# Minibinder changes against a DUF2383 domain-containing protein

The target was a DUF2383 domain-containing protein from the Bacteroidota/Chlorobiota group.

Target sequence: MFPALRPILNKGGAGRYISREESVERLRPVAERHLDLLQTYQAALARMADGPAKERVEAMMPYLRTETAKISETILSLGGAPPTGAGREAFAVVEGSDRNRVQGLLDAENDFGGMLREEVDAVHHQERTRAILGHNAEASTSRIDLLRGVAADLPR

Starting binder sequence: MSEEEARVRYIRYLILKALRNGDEDLLDFARDLAEILYDKGYSDSAKYLFRAIRYARRIVRRRRRRRR

The two are predicted to dock like this:
């Protein structure tokens, strides 16, 4: 693969090529949204009753943490400073049943996955970055499918 | 500042934040980053961070047991 062909490879794409500096500026909010999502899961899990539903949601956490770490690592590789904590826009998983808590996670994941897909299309990130964003968006879709199953098994 | 130093500094900050807040999930996040650092070939730094994370986790758990 010739480095000079990268702009040509994005010719039919949705986005424009961006500098390292702009890439960091765009990825920093993305990393924040990952940390927000992690905090939302932690908040929901802290309130869920012990049992199969909680265990199924807990099983998602290691994968989401790895996905988050890859975004932070990407920012570091670009010479940027990743965020160290969730923002105030993290979904508060509120009072109610465990079904309501899982529905809150579904809402957070739908918003999160949409944000990732929009970012992939908005500009031409470096190839490795695009692969990570795409993978994390697909992982969000997979978690949504699993969460729907969890919600279906929980009482209204 | 080297790429190794930037990563060690970031991960150390996460460990300190986890200690301050009693946040074991943040320690798990720090461990994932240290694993990436190890995979990049910075094994001495990663081993240091793994030890720091284990120690921090013991402190967080000990503090949790003392709360009512």
């Amino acid at each position: 693969m010739f480095p000079a062909l990268r702009p040509i490879l994005n010719k039919g794409g949705a986005g424009r090529y961006i500098s390292r500096e702009e890439s960091v500026e765009r990825l920093r909010p993305v990393a924040e949204r990952h940390l927000d999502l992690l905090q939302t899961y932690q908040a929901a899990l802290a309130r869920m009753a012990d049992g199969p539903a909680k265990e199924r949601v807990e099983a998602m956490m290691p994968y989401l943490r790895t996905e988050t770490a890859k975004i932070s690592e990407t920012i570091l590789s670009l010479g940027g400073a990743p965020p160290t904590g969730a923002g105030r826009e993290a979904f508060a998983v509120v009072e109610g049943s465990d079904r309501n808590r899982v529905q809150g996670l579904l809402d957070a994941e739908n918003d999160f996955g949409g944000m990732l897909r929009e970012e992939v299309d908005a500009v031409h990130h470096q190839e490795r970055t695009r692969a990570i964003l795409g993978h994390n968006a697909e992982a969000s879709t997979s978690r949504i499918d699993l969460l729907r199953g969890v919600a279906a098994d929980l009482p209204r | 500042m080297s790429e190794e130093e930037a990563r060690v500094r970031y991960i150390r900050y996460l460990i300190l934040k986890a200690l301050r807040n009693g946040d074991e999930d943040l320690l798990d996040f720090a461990r994932d980053l240290a694993e990436i650092l190890y995979d990049k070939g910075y094994s001495d730094s990663a081993k240091y961070l793994f030890r720091a994370i284990r120690y921090a986790r013991r402190i967080v758990r000990r503090r949790r047991r003392r709360r009512r």

All structures and shifts in binding were predicted computationally, and none was confirmed by measurement.

## Round 1: D25E

D25E was predicted to be affinity-enhancing and became the baseline. In the binder's second helix, Asp25 had rested against target Gln42 and hydrogen-bonded to it. Glu25 lost that bond but stayed in contact and formed a salt bridge with target Arg65, which binder Phe29 now also touched. The extra methylene probably let the carboxylate reach the arginine.

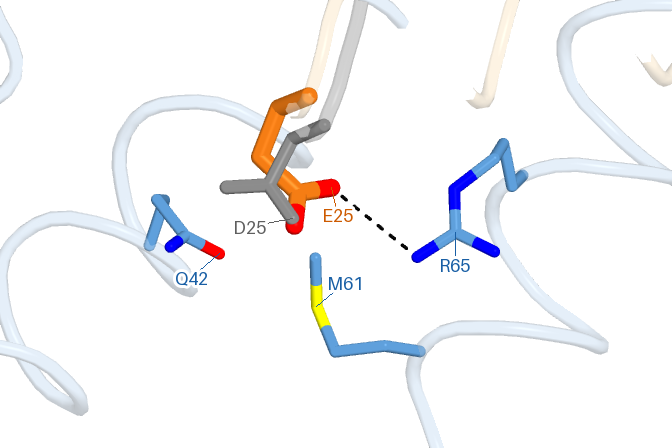
D25E, with the old side chain in gray, the new one in orange, and target Gln42, Met61 and Arg65 in blue. Here and below, any dashes link polar atoms that lie close in one sampled model; the text counts only contacts that most of the models share.

## Round 2: R7H

R7H, when placed in the baseline, shifted predicted binding favorably and was kept. Arg7, in the binder's first helix, had made a salt bridge with target Glu73, a hydrogen bond to Ser77 and contact with Leu76. His7 retained only the Leu76 contact.

Elsewhere, binder Glu3 gained a hydrogen bond to target Ser77 while approaching the like-charged Glu73, and binder Lys17 bonded to the backbone of target Thr84. Binder Tyr10 lost its hold on target Ser72. A shorter residue at position 7 may have let the helix settle differently, outweighing the lost salt bridge.

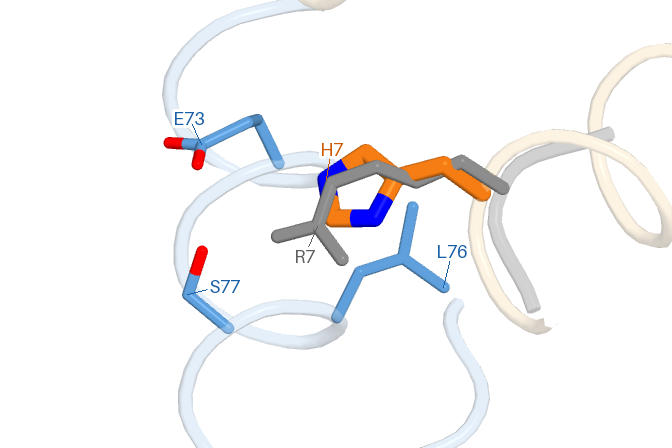
R7H beside target Glu73, Leu76 and Ser77.

## Round 3: H7N/L37A

The H7N/L37A change helped predicted binding, and both substitutions were carried forward. Binder Asn7 only grazed target Leu76, where His7 had sat against it. Position 37, in the binder's second helix, had no lasting target contact as leucine or alanine. Binder Tyr10 recovered its contact and hydrogen bond with target Ser72, while binder Glu3 lost its bond to target Ser77. This round alone could not separate the two substitutions.

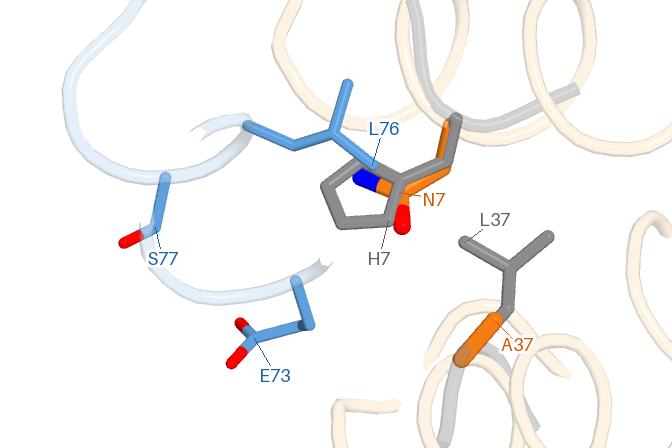
H7N/L37A, with target Glu73, Leu76 and Ser77.

## Round 4: N7H

N7H, applied to this binder, yielded predicted binding equivalent to the baseline, so Asn7 stayed. His7 again lay against target Leu76, binder Glu3 and Lys40 hydrogen-bonded to target Ser77, and binder Asp32 formed a salt bridge with target Arg65. These additions brought no clear benefit. Since undoing H7N cost little, L37A may have mattered more in round 3, although its contacts did not show how.

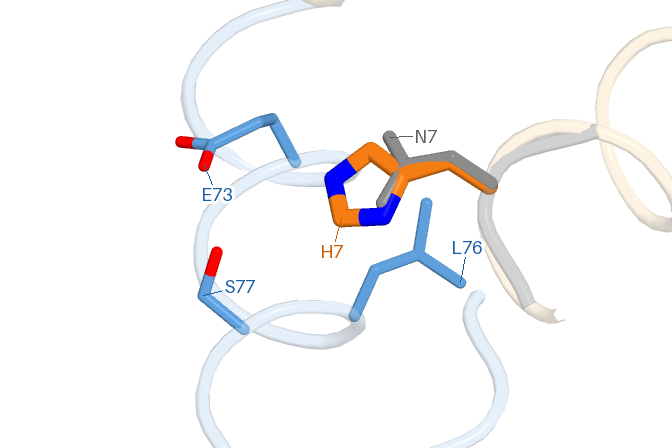
N7H near target Glu73, Leu76 and Ser77.

## Round 5: Y10W

Variant Y10W gave a large predicted affinity loss and was dropped. Tyr10, in the binder's first helix, had nestled among target Ser72, Leu76, Pro82 and Thr84, hydrogen-bonding to Ser72 and the backbone of Pro83. The tryptophan variant could not be placed reliably on the target. The indole is bulkier and lacks a hydroxyl, so it probably suited neither the shape nor the polar groups of this site between helix and loop.

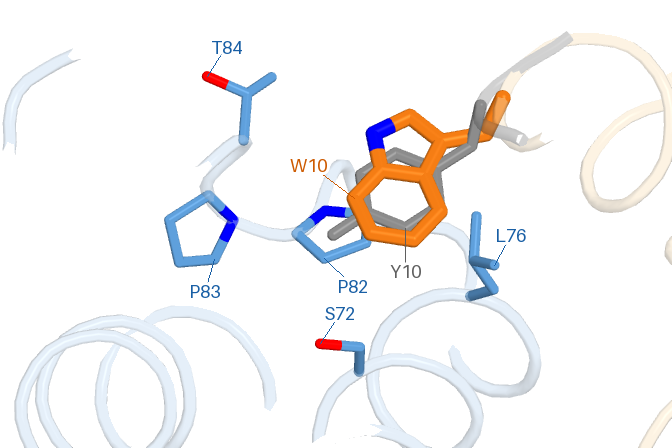
Y10W among target Ser72, Leu76, Pro82, Pro83 and Thr84.

## Round 6: L19R/D32A

When L19R/D32A was introduced, binding was predicted to improve, and the pair joined the baseline. Position 19, in the binder's first helix, made no persistent target contact before or after. In the second helix, Asp32 had touched target Arg65 and hydrogen-bonded to the side chain and backbone of Thr66. Ala32 kept just the Arg65 contact. Alanine favors helices and avoids the cost of stripping water from a carboxylate, which may have helped, but neither substitution was tested alone.

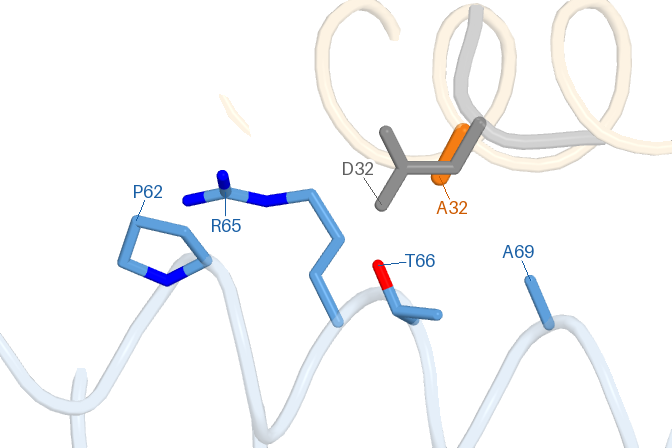
D32A facing target Pro62, Arg65, Thr66 and Ala69.

## Round 7: N7H

On the updated baseline, N7H was predicted to be affinity-neutral and was not kept. Binder Asn7 had brushed target Glu73 and Leu76. His7 made fuller contact with Leu76, and binder Glu3 and Lys40 gained hydrogen bonds to target Ser77. As in round 4, these bonds seemed to add little, perhaps because water could satisfy the same groups.

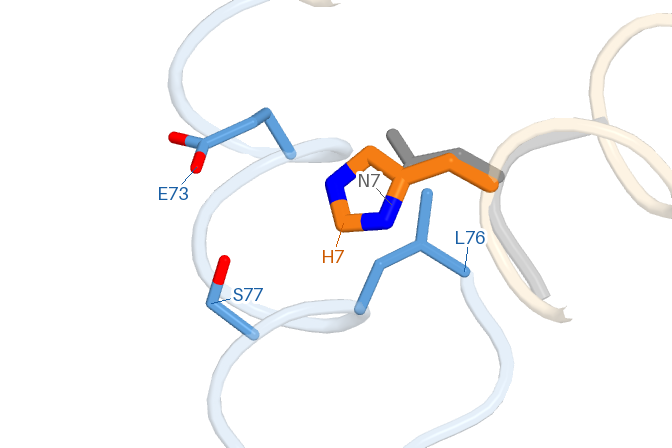
N7H alongside target Glu73, Leu76 and Ser77.

## Round 8: D28K

D28K, placed in the baseline, left predicted binding about where it was, and Asp28 stayed. Both side chains, projecting from the binder's second helix, lay against target Arg65. Lys28 brought a positive charge near that arginine, and binder Phe29 lost its contact with it. The tolerated reversal suggested that charge mattered little at position 28, possibly because a flexible lysine can turn its tip toward water.

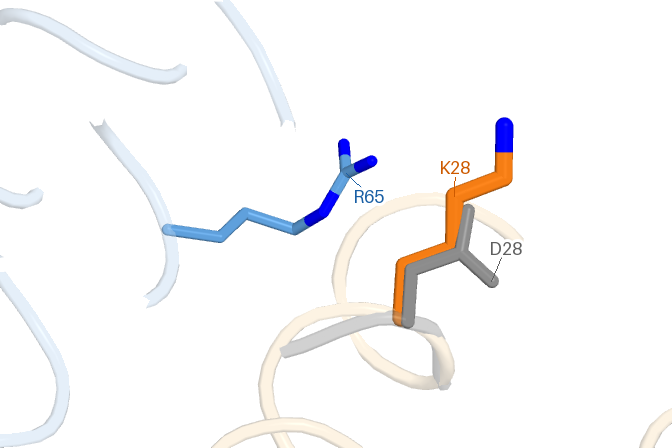
D28K next to target Arg65.

## Round 9: E3L/D44R

The E3L/D44R change was neutral for predicted binding and was set aside. Glu3, early in the binder's first helix, had touched target Ser77 and sat near the negative Glu73. Leu3 kept the Ser77 contact and removed the like-charge pairing. Position 44, in the binder's third helix, did not steadily engage the target with either side chain.

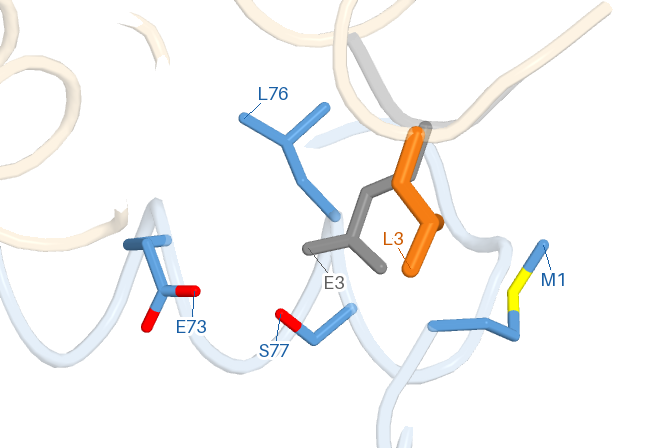
E3L with target Met1, Glu73, Leu76 and Ser77.

## Round 10: E3L

E3L, applied alone, yielded a binder computed to be on a par with the baseline, which retained Glu3. Binder Leu3 again touched target Ser77, and binder Lys40 gained a hydrogen bond to that serine. Removing the negative charge near target Glu73 brought no evident benefit, so the repulsion was probably weak. The matching outcome in round 9 implied that D44R had little effect either.

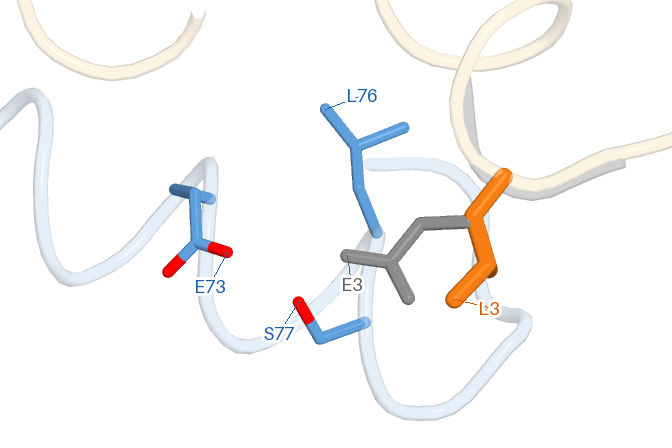
E3L beside target Glu73, Leu76 and Ser77.

## Round 11: A32Y

Variant A32Y showed a steep predicted affinity loss and was discarded. Binder Ala32 had sat against target Arg65, whereas tyrosine gave no dependable model of the complex. This position lay close to the target helix and had accommodated aspartate and alanine, so an aromatic ring was probably too large for the gap.

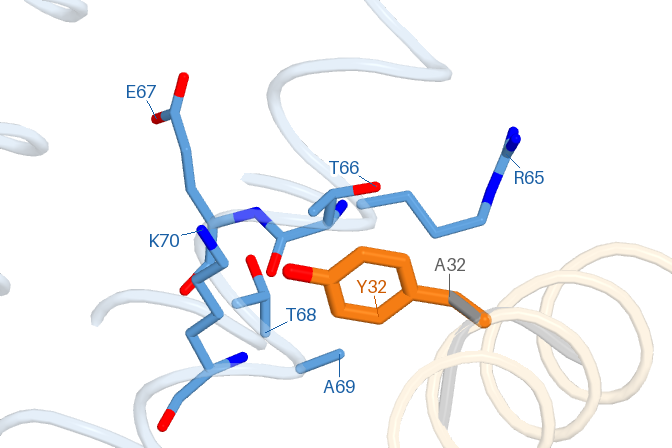
A32Y laid onto the earlier design's pose, with target Arg65 through Lys70.

## Round 12: N7H/R68A

With N7H/R68A introduced, binding was expected to stay about the same, and the baseline stood. Binder His7 replaced the asparagine's glancing contacts at target Glu73 and Leu76 with firmer contact at Leu76, and binder Glu3 hydrogen-bonded to target Ser77. The binder's last residue had no sustained target contact as Arg68 or Ala68, consistent with a tail outside the interface.

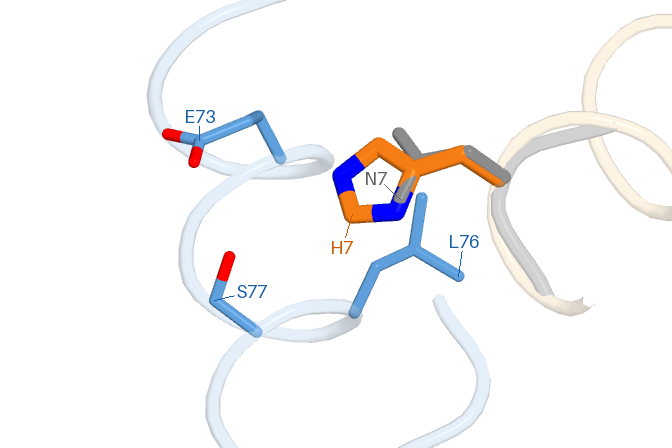
N7H with target Glu73, Leu76 and Ser77.

## Round 13: I36Y

I36Y was predicted to be strongly affinity-reducing and was rejected. Ile36, in the binder's second helix, had fitted against target Ala69, Lys70 and Glu73. With tyrosine, the binder's placement became uncertain. A compact aliphatic group likely suited the surface formed by the alanine and the carbon stems of its charged neighbors, where a long ring may have forced the helices apart.

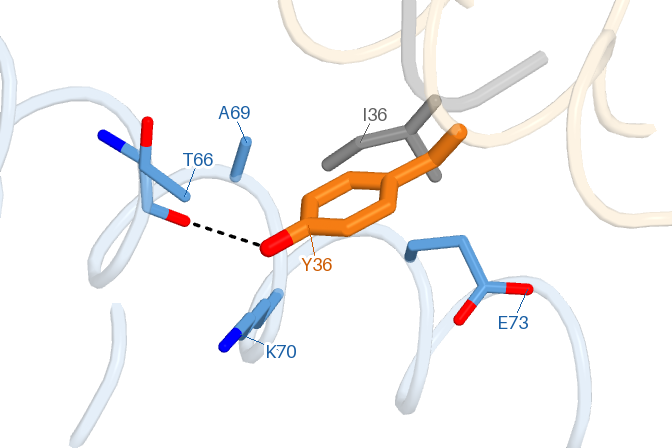
I36Y opposite target Thr66, Ala69, Lys70 and Glu73.

## Round 14: A6N/N7P

A6N/N7P, when placed in the baseline, shifted predicted binding very unfavorably and was not kept. Binder Ala6 had skimmed target Leu76, and Asn6 lightly touched both Leu76 and Gly80. Binder Pro7 rested on target Leu76, replacing the asparagine's faint contacts there and at Glu73. Binder Glu3 lost its contact with target Ser77 and its proximity to Glu73. Proline lacks the backbone NH needed within a helix and may have distorted this one, but a contribution from A6N could not be excluded.

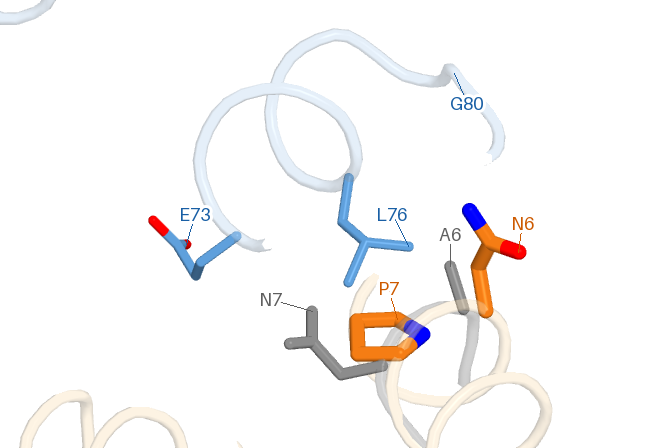
A6N/N7P near target Glu73, Leu76 and Gly80.

## Round 15: N21E

The N21E change was neutral for modelled binding, and Asn21 remained. Neither side chain, at the end of the binder's first helix, held a contact with the target. Binder Lys17 lost its hydrogen bond to the backbone of target Thr84, suggesting that this bond was dispensable.

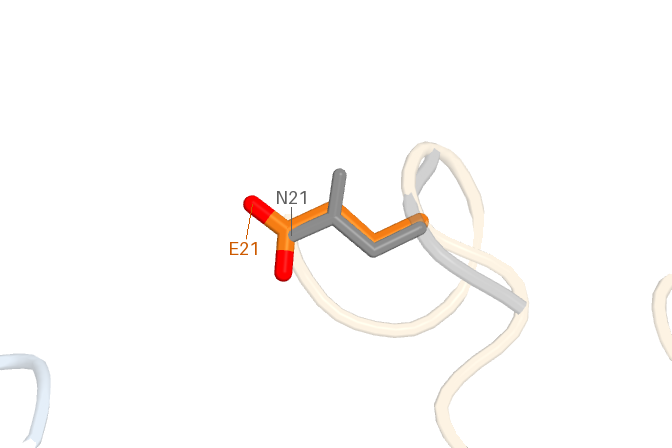
N21E, with no target residue close enough to be drawn.

## Round 16: E25R/K40M

E25R/K40M, applied to the baseline, yielded a binder predicted to be much looser and was dropped. In the binder's second helix, Glu25 had touched target Gln42 and formed a salt bridge with Arg65, while binder Lys40 had formed one with target Glu73. No trustworthy bound arrangement emerged for the variant. Arg25 would put a positive charge near target Arg65, and neutral Met40 could not form a salt bridge. Lost charge pairing was a plausible cause, though each substitution's share was unknown.

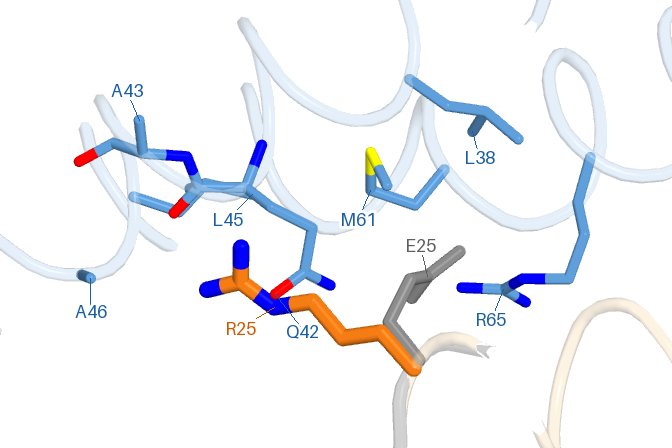
E25R laid onto the earlier design's pose, with target residues including Leu38, Gln42, Met61 and Arg65.

## Round 17: E3L/N7H

Variant E3L/N7H came out at predicted affinity parity and was not adopted. Binder Leu3 kept the contact with target Ser77 without a charge near Glu73. Binder His7 sat more fully against target Leu76 than asparagine had, and binder Lys40 hydrogen-bonded to target Ser77. Changes that were neutral separately stayed neutral together.

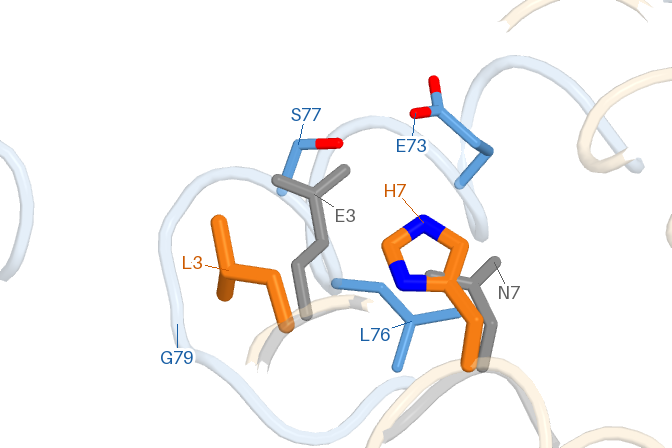
E3L/N7H beside target Glu73, Leu76, Ser77 and Gly79.

## Round 18: K40F

When K40F was introduced, binding was predicted to weaken greatly, so Lys40 stayed. The binder's lysine had lain along target Glu73 and paired with its charge, while the phenylalanine variant could not be positioned with any certainty. Losing the salt bridge, adding a rigid nonpolar ring beside a carboxylate, or both could have accounted for the result.

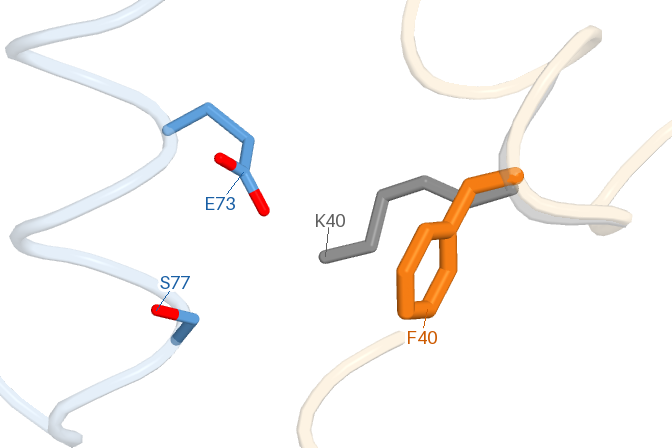
K40F laid onto the earlier design's pose, with target Glu73 and Ser77.

## Final design

The best design was the baseline set in round 6, carrying R7N/L19R/D25E/D32A/L37A. It was predicted to bind far better than the starting binder, and its interface was modelled with confidence.

Final binder sequence: MSEEEANVRYIRYLILKARRNGDEELLDFARALAEIAYDKGYSDSAKYLFRAIRYARRIVRRRRRRRR

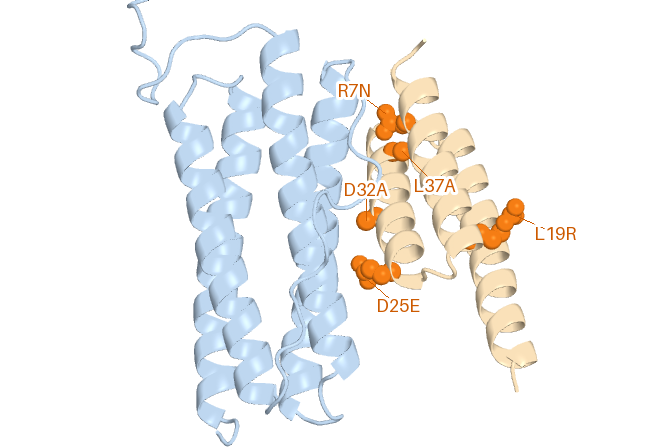
The whole final complex, with the target in pale blue, the binder in pale orange and the side chains that differ from the start as orange spheres.

## What the predictions favored

On the binder's first helix, the predictions favored tyrosine over tryptophan at position 10, where it fitted against target Ser72, Leu76 and Pro82 and hydrogen-bonded to Ser72 and the Pro83 backbone. Binder Tyr13 and Leu14 covered target Thr84 but were never varied. At binder position 7, histidine did better than arginine, and asparagine served about as well as histidine.

On the second helix, they favored a nonpolar middle flanked by charges complementary to the target: glutamate at position 25 for target Arg65, and lysine at position 40 for target Glu73. Between these, a small alanine suited position 32 and a compact isoleucine suited position 36. Binder Phe29 lay across target Leu35, Arg65, Thr68 and Ala69, and binder Leu33 also met that alanine, though neither was varied. Binder positions 3, 21, 28, 44 and 68 tolerated the charge changes tried.

The predictions argued against tryptophan at binder position 10, against the aromatic rings tried at 32, 36 and 40, and against giving up the flanking salt bridges together. They also disfavored A6N/N7P, which put a proline inside the first helix.